# Nanobody mutations against a Pseudomonadota plasmid stabilization protein

This site mixes greasy side chains with charges of both signs. A binder has to cover the nonpolar surface without stranding the acidic and basic groups beside it. The target is a plasmid stabilization protein from Pseudomonadota, and the binder is a 121-residue nanobody. Nothing here comes from an assay: structures and effects on binding are all model predictions.

Target sequence: MELIFARLAQAEIDEARRYYERQQRGLGDEFLREASLSAKRIREQPLAWQVEIEPVRRFLFNRFPYKMLYAIREERIVVLAVAHQHRDPEYWVDRIVA

Starting nanobody: QVQLVESGGGLVQAGGSLRLSCAASGFRVEYALTYWYRQAPGKEREWVAAILGGRGYTRYADSVKGRFTISRDNAKNTVYLQMNSLKPEDTAVYYCNVKRLIDITILAEYWGQGTQVTVSA

Structure prediction before any mutation:
């Protein structure tokens, strides 16, 4: 099943990469590797991960306090947001329907 | 058919407690955004508290922090508002409000009919 990143989710990845690179050289690349691994795991088992707000599911990153929020639509996996785990869901819920 | 039914309102003395319930049907409360609002006579409806999504993330208005607690019982599909240390200023009709996603393209919104809370001095 094809996996795509919504434009705003891609922007969130880029923002987090820049944030971590400012904290420590090379840490931004480690964040990108975990984002890639997370997307791979979602593609392999798209229904395995917990629902956050139906029908949107979440995948928790291991090394970084981030999550990947996604849904299955029209036989594609759409990553809707890449968010810090402690942000409440209102911000991305409003964004995806706008 | 989505329905929200509030209950638990009543008359109470200042300093007392009440527990409001919002019983939901037609969807699962743990996978939606649930809010309590209140409206006093002659005032605009104001947000009070929220319990959001499967992680149960909670938020409170400054005026009720430390006195009110939002919670839910997923087995009963019911959201609660525990109101302690009630003040006359808390007198209002309390409304349950739910937002849920329909096919990630639509954010549907539902309101209950409200339950009256009256706090006497």
């Amino acid at each position: 099943m094809e996996l795509i990143f919504a434009r705003l989710a891609q922007a969130e990845i880029d923002e987090a990469r820049r944030y971590y690179e400012r904290q420590q050289r090379g840490l931004g690349d480690e964040f990108l590797r975990e984002a890639s691994l997370s997307a791979k795991r979602i593609r392999e088992q798209p229904l395995a991960w917990q629902v956050e707000i139906e029908p949107v599911r979440r995948f928790l990153f291991n090394r970084f306090p981030y999550k990947m929020l996604y849904a299955i639509r029209e036989e594609r996996i759409v990553v809707l947001a890449v968010a810090h785990q402690h942000r409440d869901p209102e911000y991305w819920v409003d964004r995806i329907v706008a | 058919q989505v329905q929200l039914v509030e209950s638990g309102g009543g008359l109470v003395q200042a300093g007392g407690s009440l527990r409001l319930s919002c019983a939901a049907s037609g969807f699962r409360v743990e996978y939606a955004l649930t809010y309590w609002y209140r409206q006093a006579p002659g005032k605009e409806r104001e947000w009070v508290a929220a319990i959001l999504g499967g992680r149960g993330y909670t938020r409170y208005a400054d005026s009720v922090k430390g006195r009110f607690t939002i919670s839910r019982d997923n087995a009963k599909n019911t959201v609660y508002l525990q109101m302690n240390s009630l003040k006359p200023e808390d007198t209002a009709v309390y409304y349950c409000n739910v937002k849920r996603l329909i096919d990630i393209t639509i954010l549907a919104e539902y309101w209950g009919q409200g339950t009256q809370v009256t706090v006497s001095a």

Numbering runs sequentially along each chain, not by an antibody scheme. At the start, binder CDR1 and CDR2 lie along the target loop V51 to P55 and reach target D88 to E90, while CDR3 covers the helical residues V93, I96 and V97. Each candidate adds nanobody mutations to the reference, the best design so far, and is compared with it.

## Y35->F and G53->A

Binder Y35, in CDR1, packs against target E90 and hydrogen-bonds to it. G53, in CDR2, only grazes target E52 and I53. With both mutations applied, predicted binding is greatly reduced.

No reliable pose emerges. Phenylalanine lacks the hydroxyl that serves E90, and alanine may crowd a tight turn. Either could be responsible.

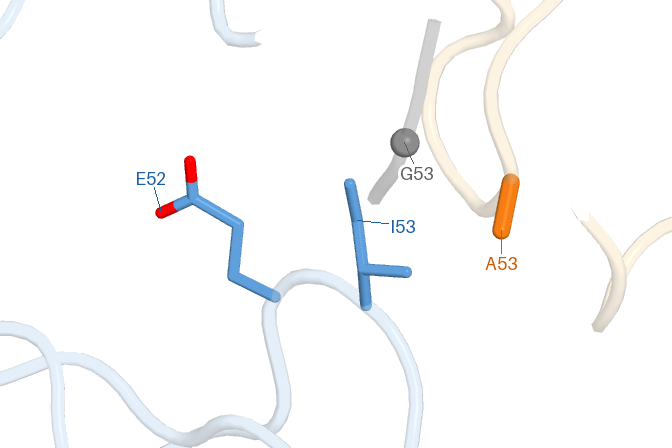
G53->A beside target E52 and I53, with the old side chain gray, the new one orange and target residues blue. Here and below, any dashes link polar atoms that lie close in one sampled model; the text counts only contacts that most of the models share.

## Y35->Q and L101->M

Y35 is the hydrogen-bond partner of target E90, and CDR3 residue L101 rests on target I53, P55, V93 and I96. Carrying these mutations, the modelled complex appears far less stable than the reference.

Its geometry is uncertain. Glutamine can donate a hydrogen bond but lacks the ring's reach and rigidity, while methionine may fill the hydrophobic patch less snugly than branched leucine.

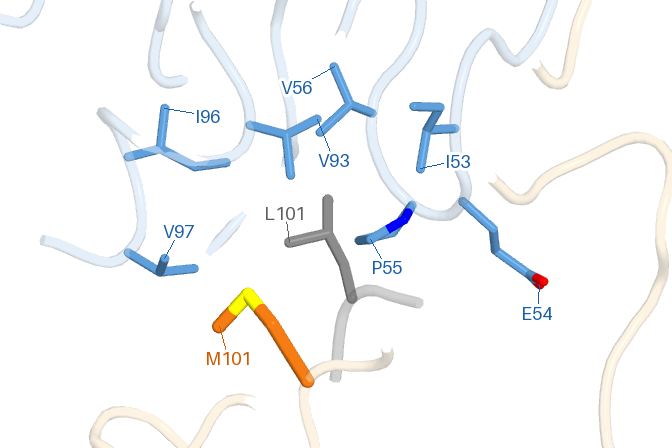
L101->M laid onto the reference pose, near target I53, P55, V93 and I96.

## L52->S and R55->N

In CDR2, L52 lies against target D88, P89 and E90. R55 leans on target R58, close to the like charge of K67. Against the reference, this pair is predicted to bind far more weakly.

The nanobody cannot be placed with confidence. Asparagine should relieve the repulsion, so the loss of leucine's nonpolar bulk is a plausible cause, though it is not isolated.

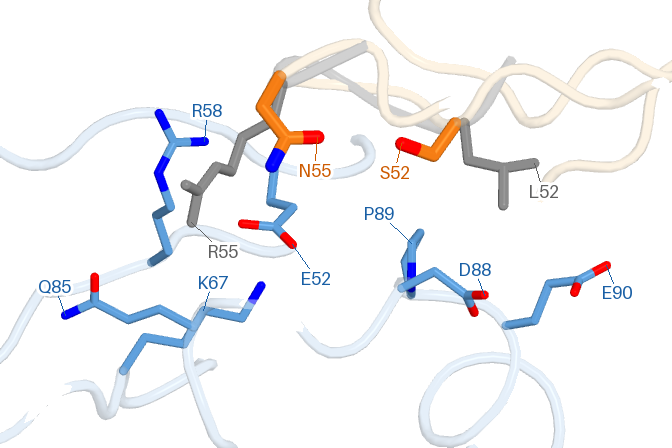
L52->S and R55->N laid onto the reference pose, with target R58, K67 and D88 to E90.

## L52->I and I106->T

L52 covers target D88 to E90, whereas I106, in CDR3, just brushes target V97. With these mutations applied, binding is predicted to fall.

I52 keeps P89 and E90 and exchanges D88 for target I53, while binder R59 now packs against D88. T106 makes no lasting contact. These small shifts do not clearly explain the loss, though threonine may weaken the hydrophobic character of CDR3.

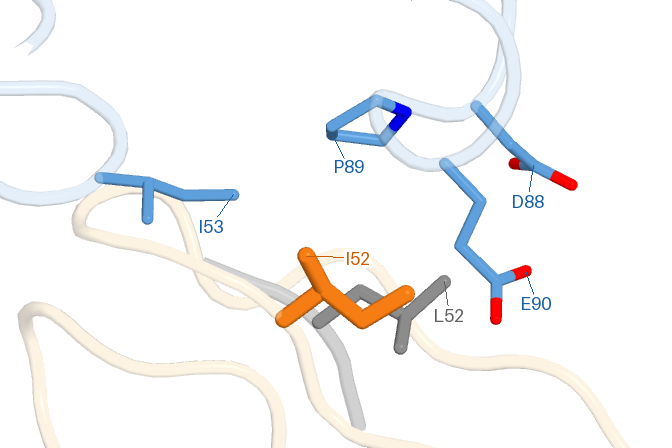
L52->I with target I53, D88, P89 and E90.

## R55->F and Y57->F

R55 holds a positive charge near target R58 and K67, and its CDR2 neighbor Y57 touches target D88. With phenylalanine at both positions, the modelled complex appears more stable, and this candidate becomes the reference.

F55 lies against target Q50, E52 and R58, and F57 spreads across target H86, R87, D88 and P89. Relief of charge repulsion and broader ring packing may both contribute.

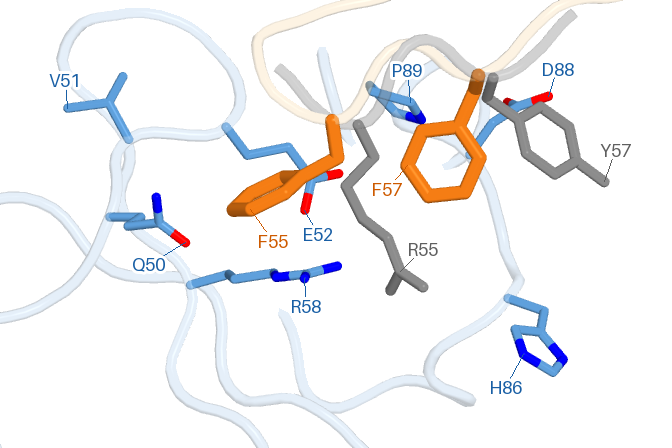
R55->F and Y57->F among target Q50, E52, R58, H86, D88 and P89.

## Y35->L and T105->V

Y35 hydrogen-bonds to target E90, and T105, in CDR3, rests against target R73. Compared with the reference, predicted binding is far weaker.

No dependable pose is found. Both mutations remove a hydroxyl next to a charged target residue. Every replacement of Y35 accompanies a large loss, which suggests that its bond to E90 matters, although none is tested alone.

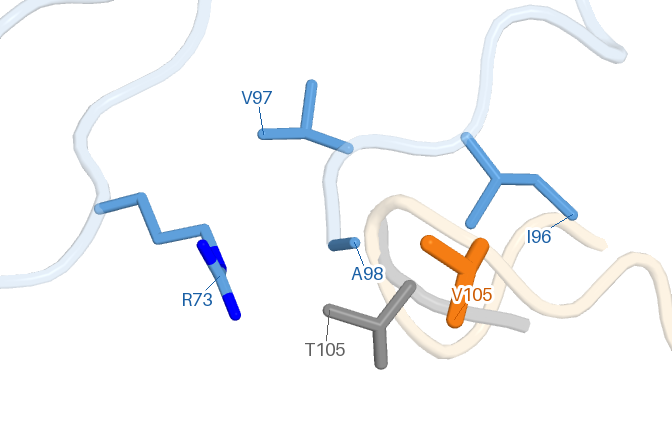
T105->V laid onto the reference pose, near target R73, I96 and V97.

## L33->Y and F55->Y

CDR1 residue L33 sits on target I53 and V93, and F55 meets target Q50, E52 and R58. With tyrosine at both positions, modelled binding drops sharply.

The binding mode is unresolved. F55->Y adds only a hydroxyl in polar surroundings, so the likelier problem is a large, polar-tipped ring at 33, where leucine fits between aliphatic side chains.

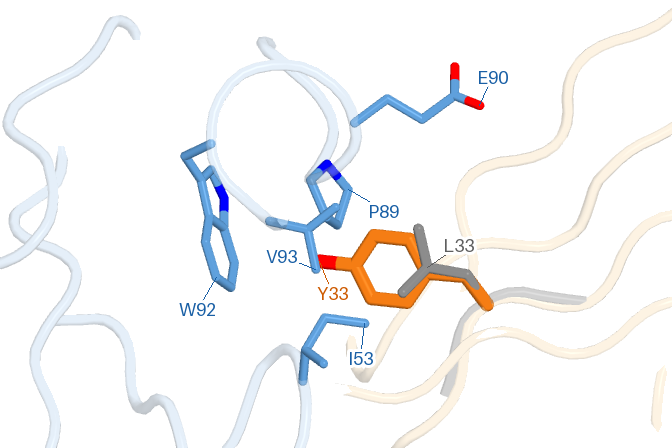
L33->Y laid onto the reference pose, near target I53, P89, W92 and V93.

## F55->R and L107->F

F55 packs against target Q50, E52 and R58, while CDR3 residue L107 contacts target V93. Carrying these mutations, the predicted complex appears much less stable than the reference.

It has no trustworthy pose. Arginine returns a positive charge to a basic patch, but the starting design docks with that residue, so the bulkier ring at 107 probably contributes.

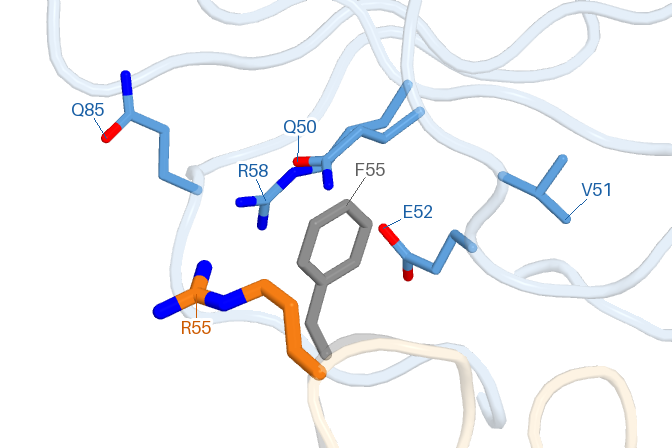
F55->R laid onto the reference pose, near target Q50, E52 and R58.

## F55->D and F57->Y

F55 offers an uncharged ring to target Q50, E52 and R58, and F57 covers target H86 to P89. Against the reference, this candidate is predicted to bind more strongly, and it takes over that role.

D55 forms salt bridges with target R58 and K67, despite the nearby negative charge of E52. Y57 touches D88 and P89. CDR3 also shifts: L101 and I104 gain target I96, L107 gains V97, I104 leaves V97 and T105 leaves R73. Binder L52 loses D88.

The design now differs from the start only by R55->D, so that mutation accounts for the net gain so far, most likely by turning repulsion into attraction.

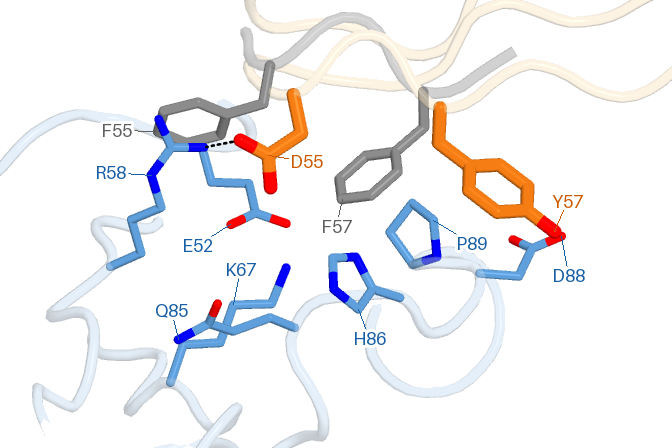
F55->D and F57->Y with target E52, R58, K67, D88 and P89.

## Y31->R and I104->P

Y31, in CDR1, lies on target V51 and E54 and makes a backbone hydrogen bond with E54. I104, in CDR3, nestles among target P55, R73, L80 and I96. With these mutations applied, expected binding is greatly reduced.

No convincing pose results. Proline shortens the hydrophobic side chain and constrains the loop, which may outweigh any attraction between arginine and E54. Losing the ring at 31 could also hurt.

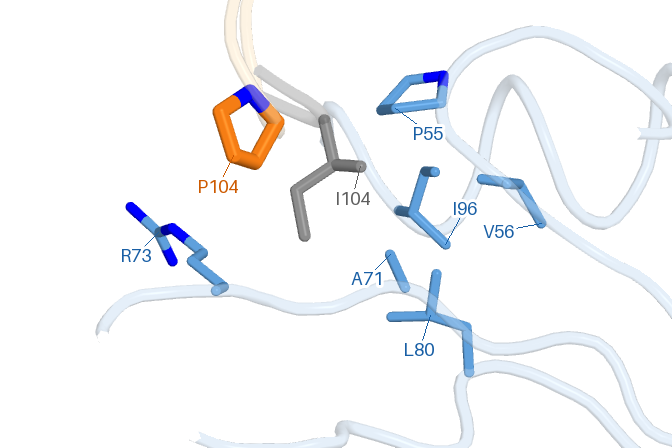
I104->P laid onto the reference pose, near target P55, R73, L80 and I96.

## Y57->S and L107->F

Y57 rests on target D88 and P89, and L107 on target V93 and V97. Carrying this pair, the modelled complex appears far less stable than the reference.

Its contacts cannot be assigned reliably. Serine is probably too small to replace a ring against proline, and phenylalanine may again fit poorly on the helix.

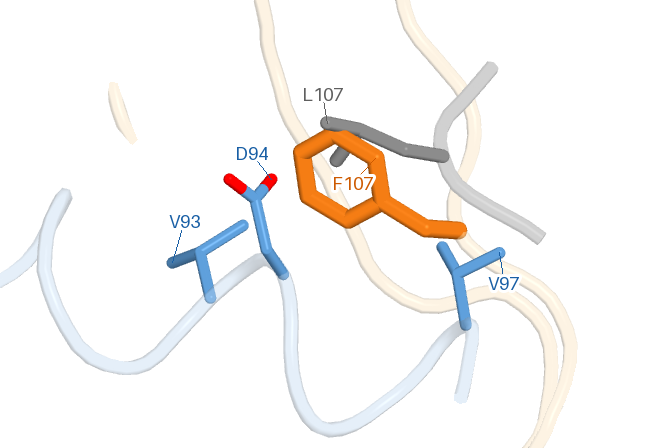
L107->F beside target V93, D94 and V97.

## L52->F, D103->E and L107->N

L52 contacts target P89 and E90, CDR3 residue D103 skims target R73, and L107 covers target V93 and V97. Relative to the reference, predicted binding is much weaker.

The model settles on no clear arrangement. Asparagine puts a polar amide against valines, and phenylalanine may overfill position 52. The lengthened acid looks milder, but the effects cannot be separated.

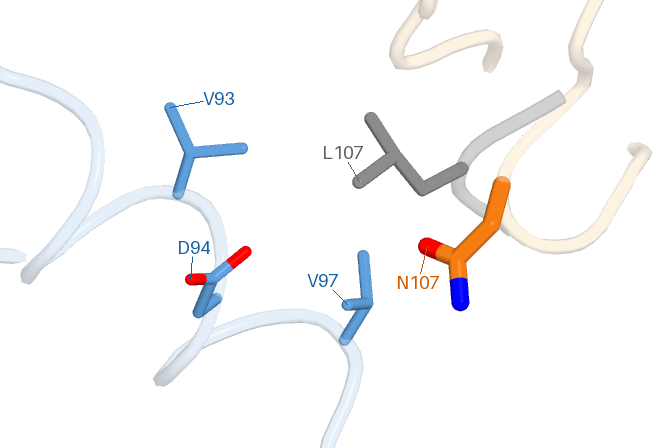
L107->N laid onto the reference pose, beside target V93, D94 and V97.

## Y31->L, L101->E and I104->M

Y31 meets target V51 and E54. L101 lies on target I53, V93 and I96, and I104 on target P55, R73, L80 and I96. With all three mutations applied, computed binding falls steeply.

The pose is indeterminate. Glutamate at 101 is the chief suspect, since burying a carboxylate among aliphatic groups costs hydration with no compensating charge.

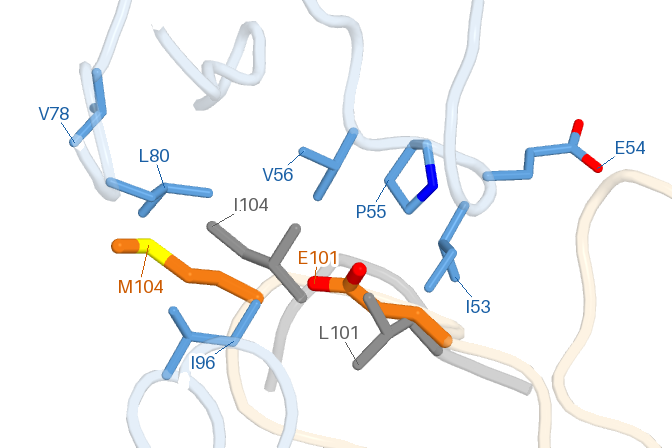
L101->E and I104->M laid onto the reference pose, near target I53, P55, L80 and I96.

## I104->F and L107->F

I104 occupies the surface formed by target P55, R73, L80 and I96, and L107 leans on target V93 and V97. With both rings in place, the predicted complex appears far less stable than the reference.

No credible pose is obtained. Both positions remain hydrophobic, so size and shape are the probable difficulty.

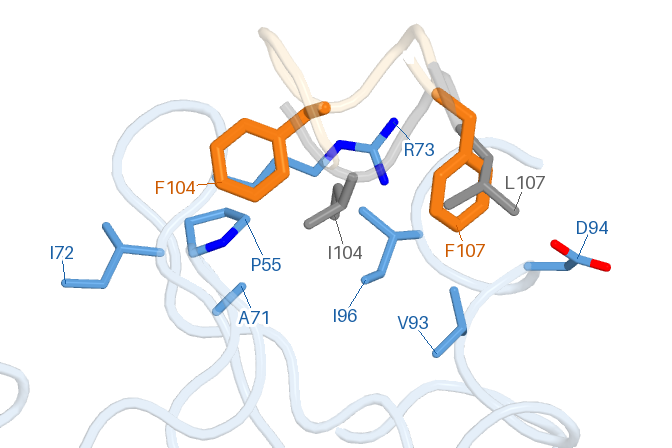
I104->F and L107->F with target P55, R73, V93 and I96.

## L101->M, I104->Y and L107->W

These CDR3 residues together cover target I53, P55, R73, L80, V93, I96 and V97. Against the reference, the candidate is predicted to be a far weaker binder.

Its placement is unreliable. Every branched aliphatic side chain in the group gives way to something longer or bulkier, which may keep the loop from lying close to the target.

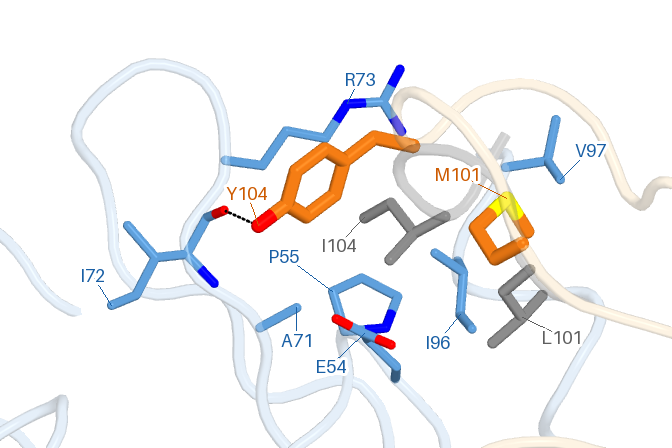
L101->M and I104->Y with target P55, R73, I96 and V97.

## G53->K and D55->G

G53 lightly touches target E52 and I53, while D55 pairs with target R58 and K67. With these mutations applied, predicted binding is heavily reduced.

No well-defined complex emerges. Glycine at 55 cannot form salt bridges. Lysine might in principle reach E52, but, as with alanine, position 53 may have no room for a side chain.

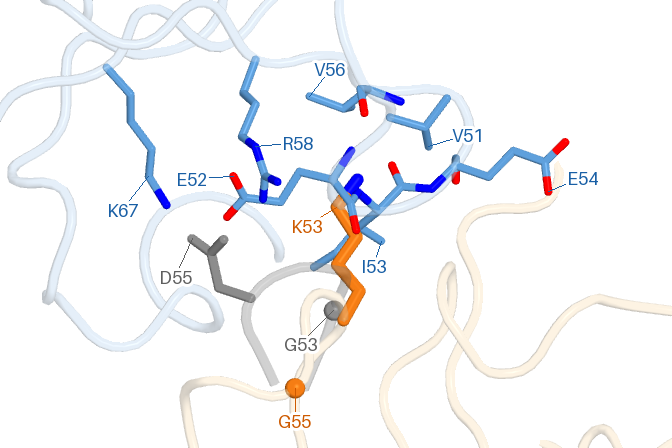
G53->K and D55->G laid onto the reference pose, near target E52, I53, R58 and K67.

## Y57->E and L101->V

Y57 packs against target D88 and P89, and L101 against target I53, V93 and I96. Carrying these mutations, the modelled complex appears much less stable than the reference.

The docking is again uncertain. Glutamate trades a ring for a negative charge beside D88, and valine may be too short to span the hydrophobic patch.

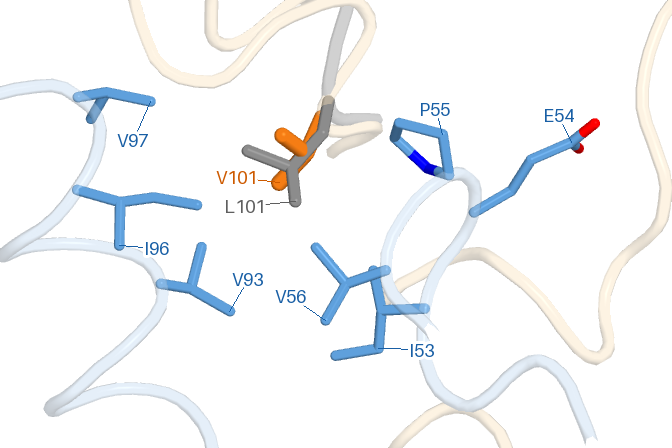
L101->V laid onto the reference pose, near target I53, V93 and I96.

## Y31->H, L52->I and Y57->F

Y31 lies on target V51 and E54, L52 on target P89 and E90, and Y57 on target D88 and P89. Versus the reference, predicted binding is stronger, and this candidate becomes the new reference.

H31 keeps V51 and the backbone hydrogen bond to E54 but no longer packs against E54. I52 retains leucine's contacts, and F57 adds target R87. Conservative changes may refine the fit, though none can be credited individually. L52->I also appears in the earlier loss with I106->T, so its companions seem to matter.

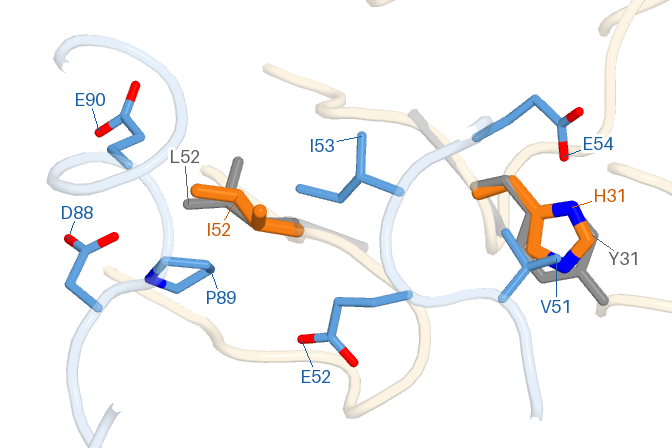
Y31->H and L52->I with target V51, E54, P89 and E90.

## H31->Y, D55->A and F57->S

H31 contacts target V51 and the E54 backbone, D55 bridges to target R58 and K67, and F57 covers target R87 to P89. With these mutations applied, predicted binding is greatly reduced.

Y31 regains packing against E54, but A55 only grazes R58 and S57 hardly reaches P89. Binder L33 picks up target E90 and R59 packs against D88, while Y35 loses its packing on E90. Since Y31 serves in earlier references, the lost salt bridges and missing ring are the likely causes.

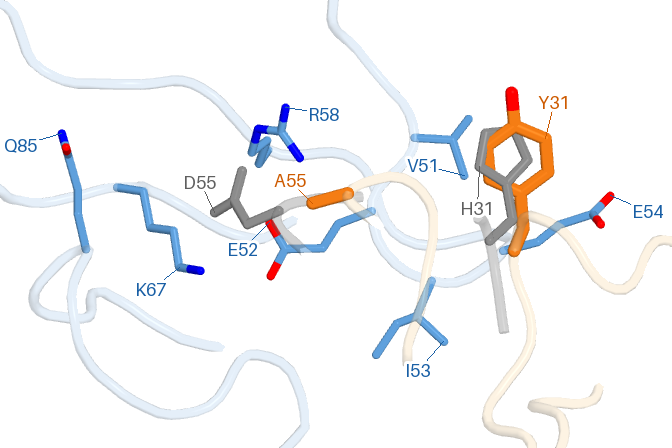
H31->Y and D55->A with target V51, E54, R58 and K67.

## The resulting design

The best design carries Y31->H, L52->I, R55->D and Y57->F relative to the start. It is predicted to bind far better than the starting nanobody, with a confidently modelled interface.

Final sequence: QVQLVESGGGLVQAGGSLRLSCAASGFRVEHALTYWYRQAPGKEREWVAAIIGGDGFTRYADSVKGRFTISRDNAKNTVYLQMNSLKPEDTAVYYCNVKRLIDITILAEYWGQGTQVTVSA

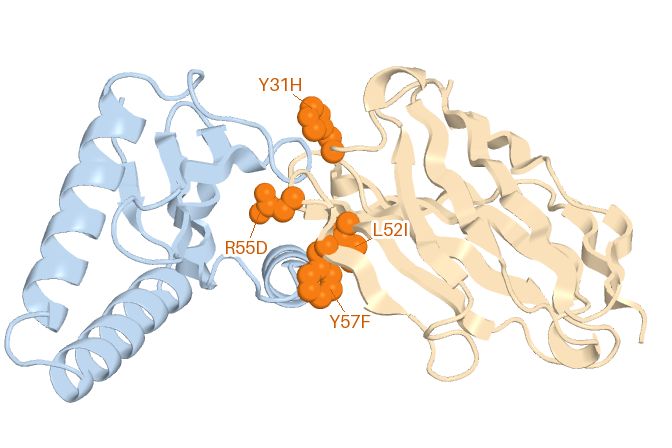
The whole final complex, with the target pale blue, the binder pale orange and side chains that differ from the start as orange spheres.

## What the target wants from a binder

The predictions favor matching charge locally. Aspartate at binder position 55 complements target R58 and K67, and is the best-supported single change. Binder R59 pairs with target D88 and E90, and Y35 hydrogen-bonds to E90.

Around target P89, they favor an aromatic ring at 57 and leucine or isoleucine at 52. Along the target's V51 to E54 loop, histidine or tyrosine at 31 and glycine at 54 make backbone hydrogen bonds, with glycine retained at 53.

The hydrophobic surface of target I53, P55, L80, V93, I96 and V97 appears best served by the branched aliphatic binder residues L33, L101, I104 and L107. Large rings, polar groups and altered chain lengths there all accompany predicted losses, as do replacing Y35 and removing the ring at 57. These mutations come in combinations, so each warning is an inference, but together they favor keeping that aliphatic core and tuning charge and ring packing in CDR2.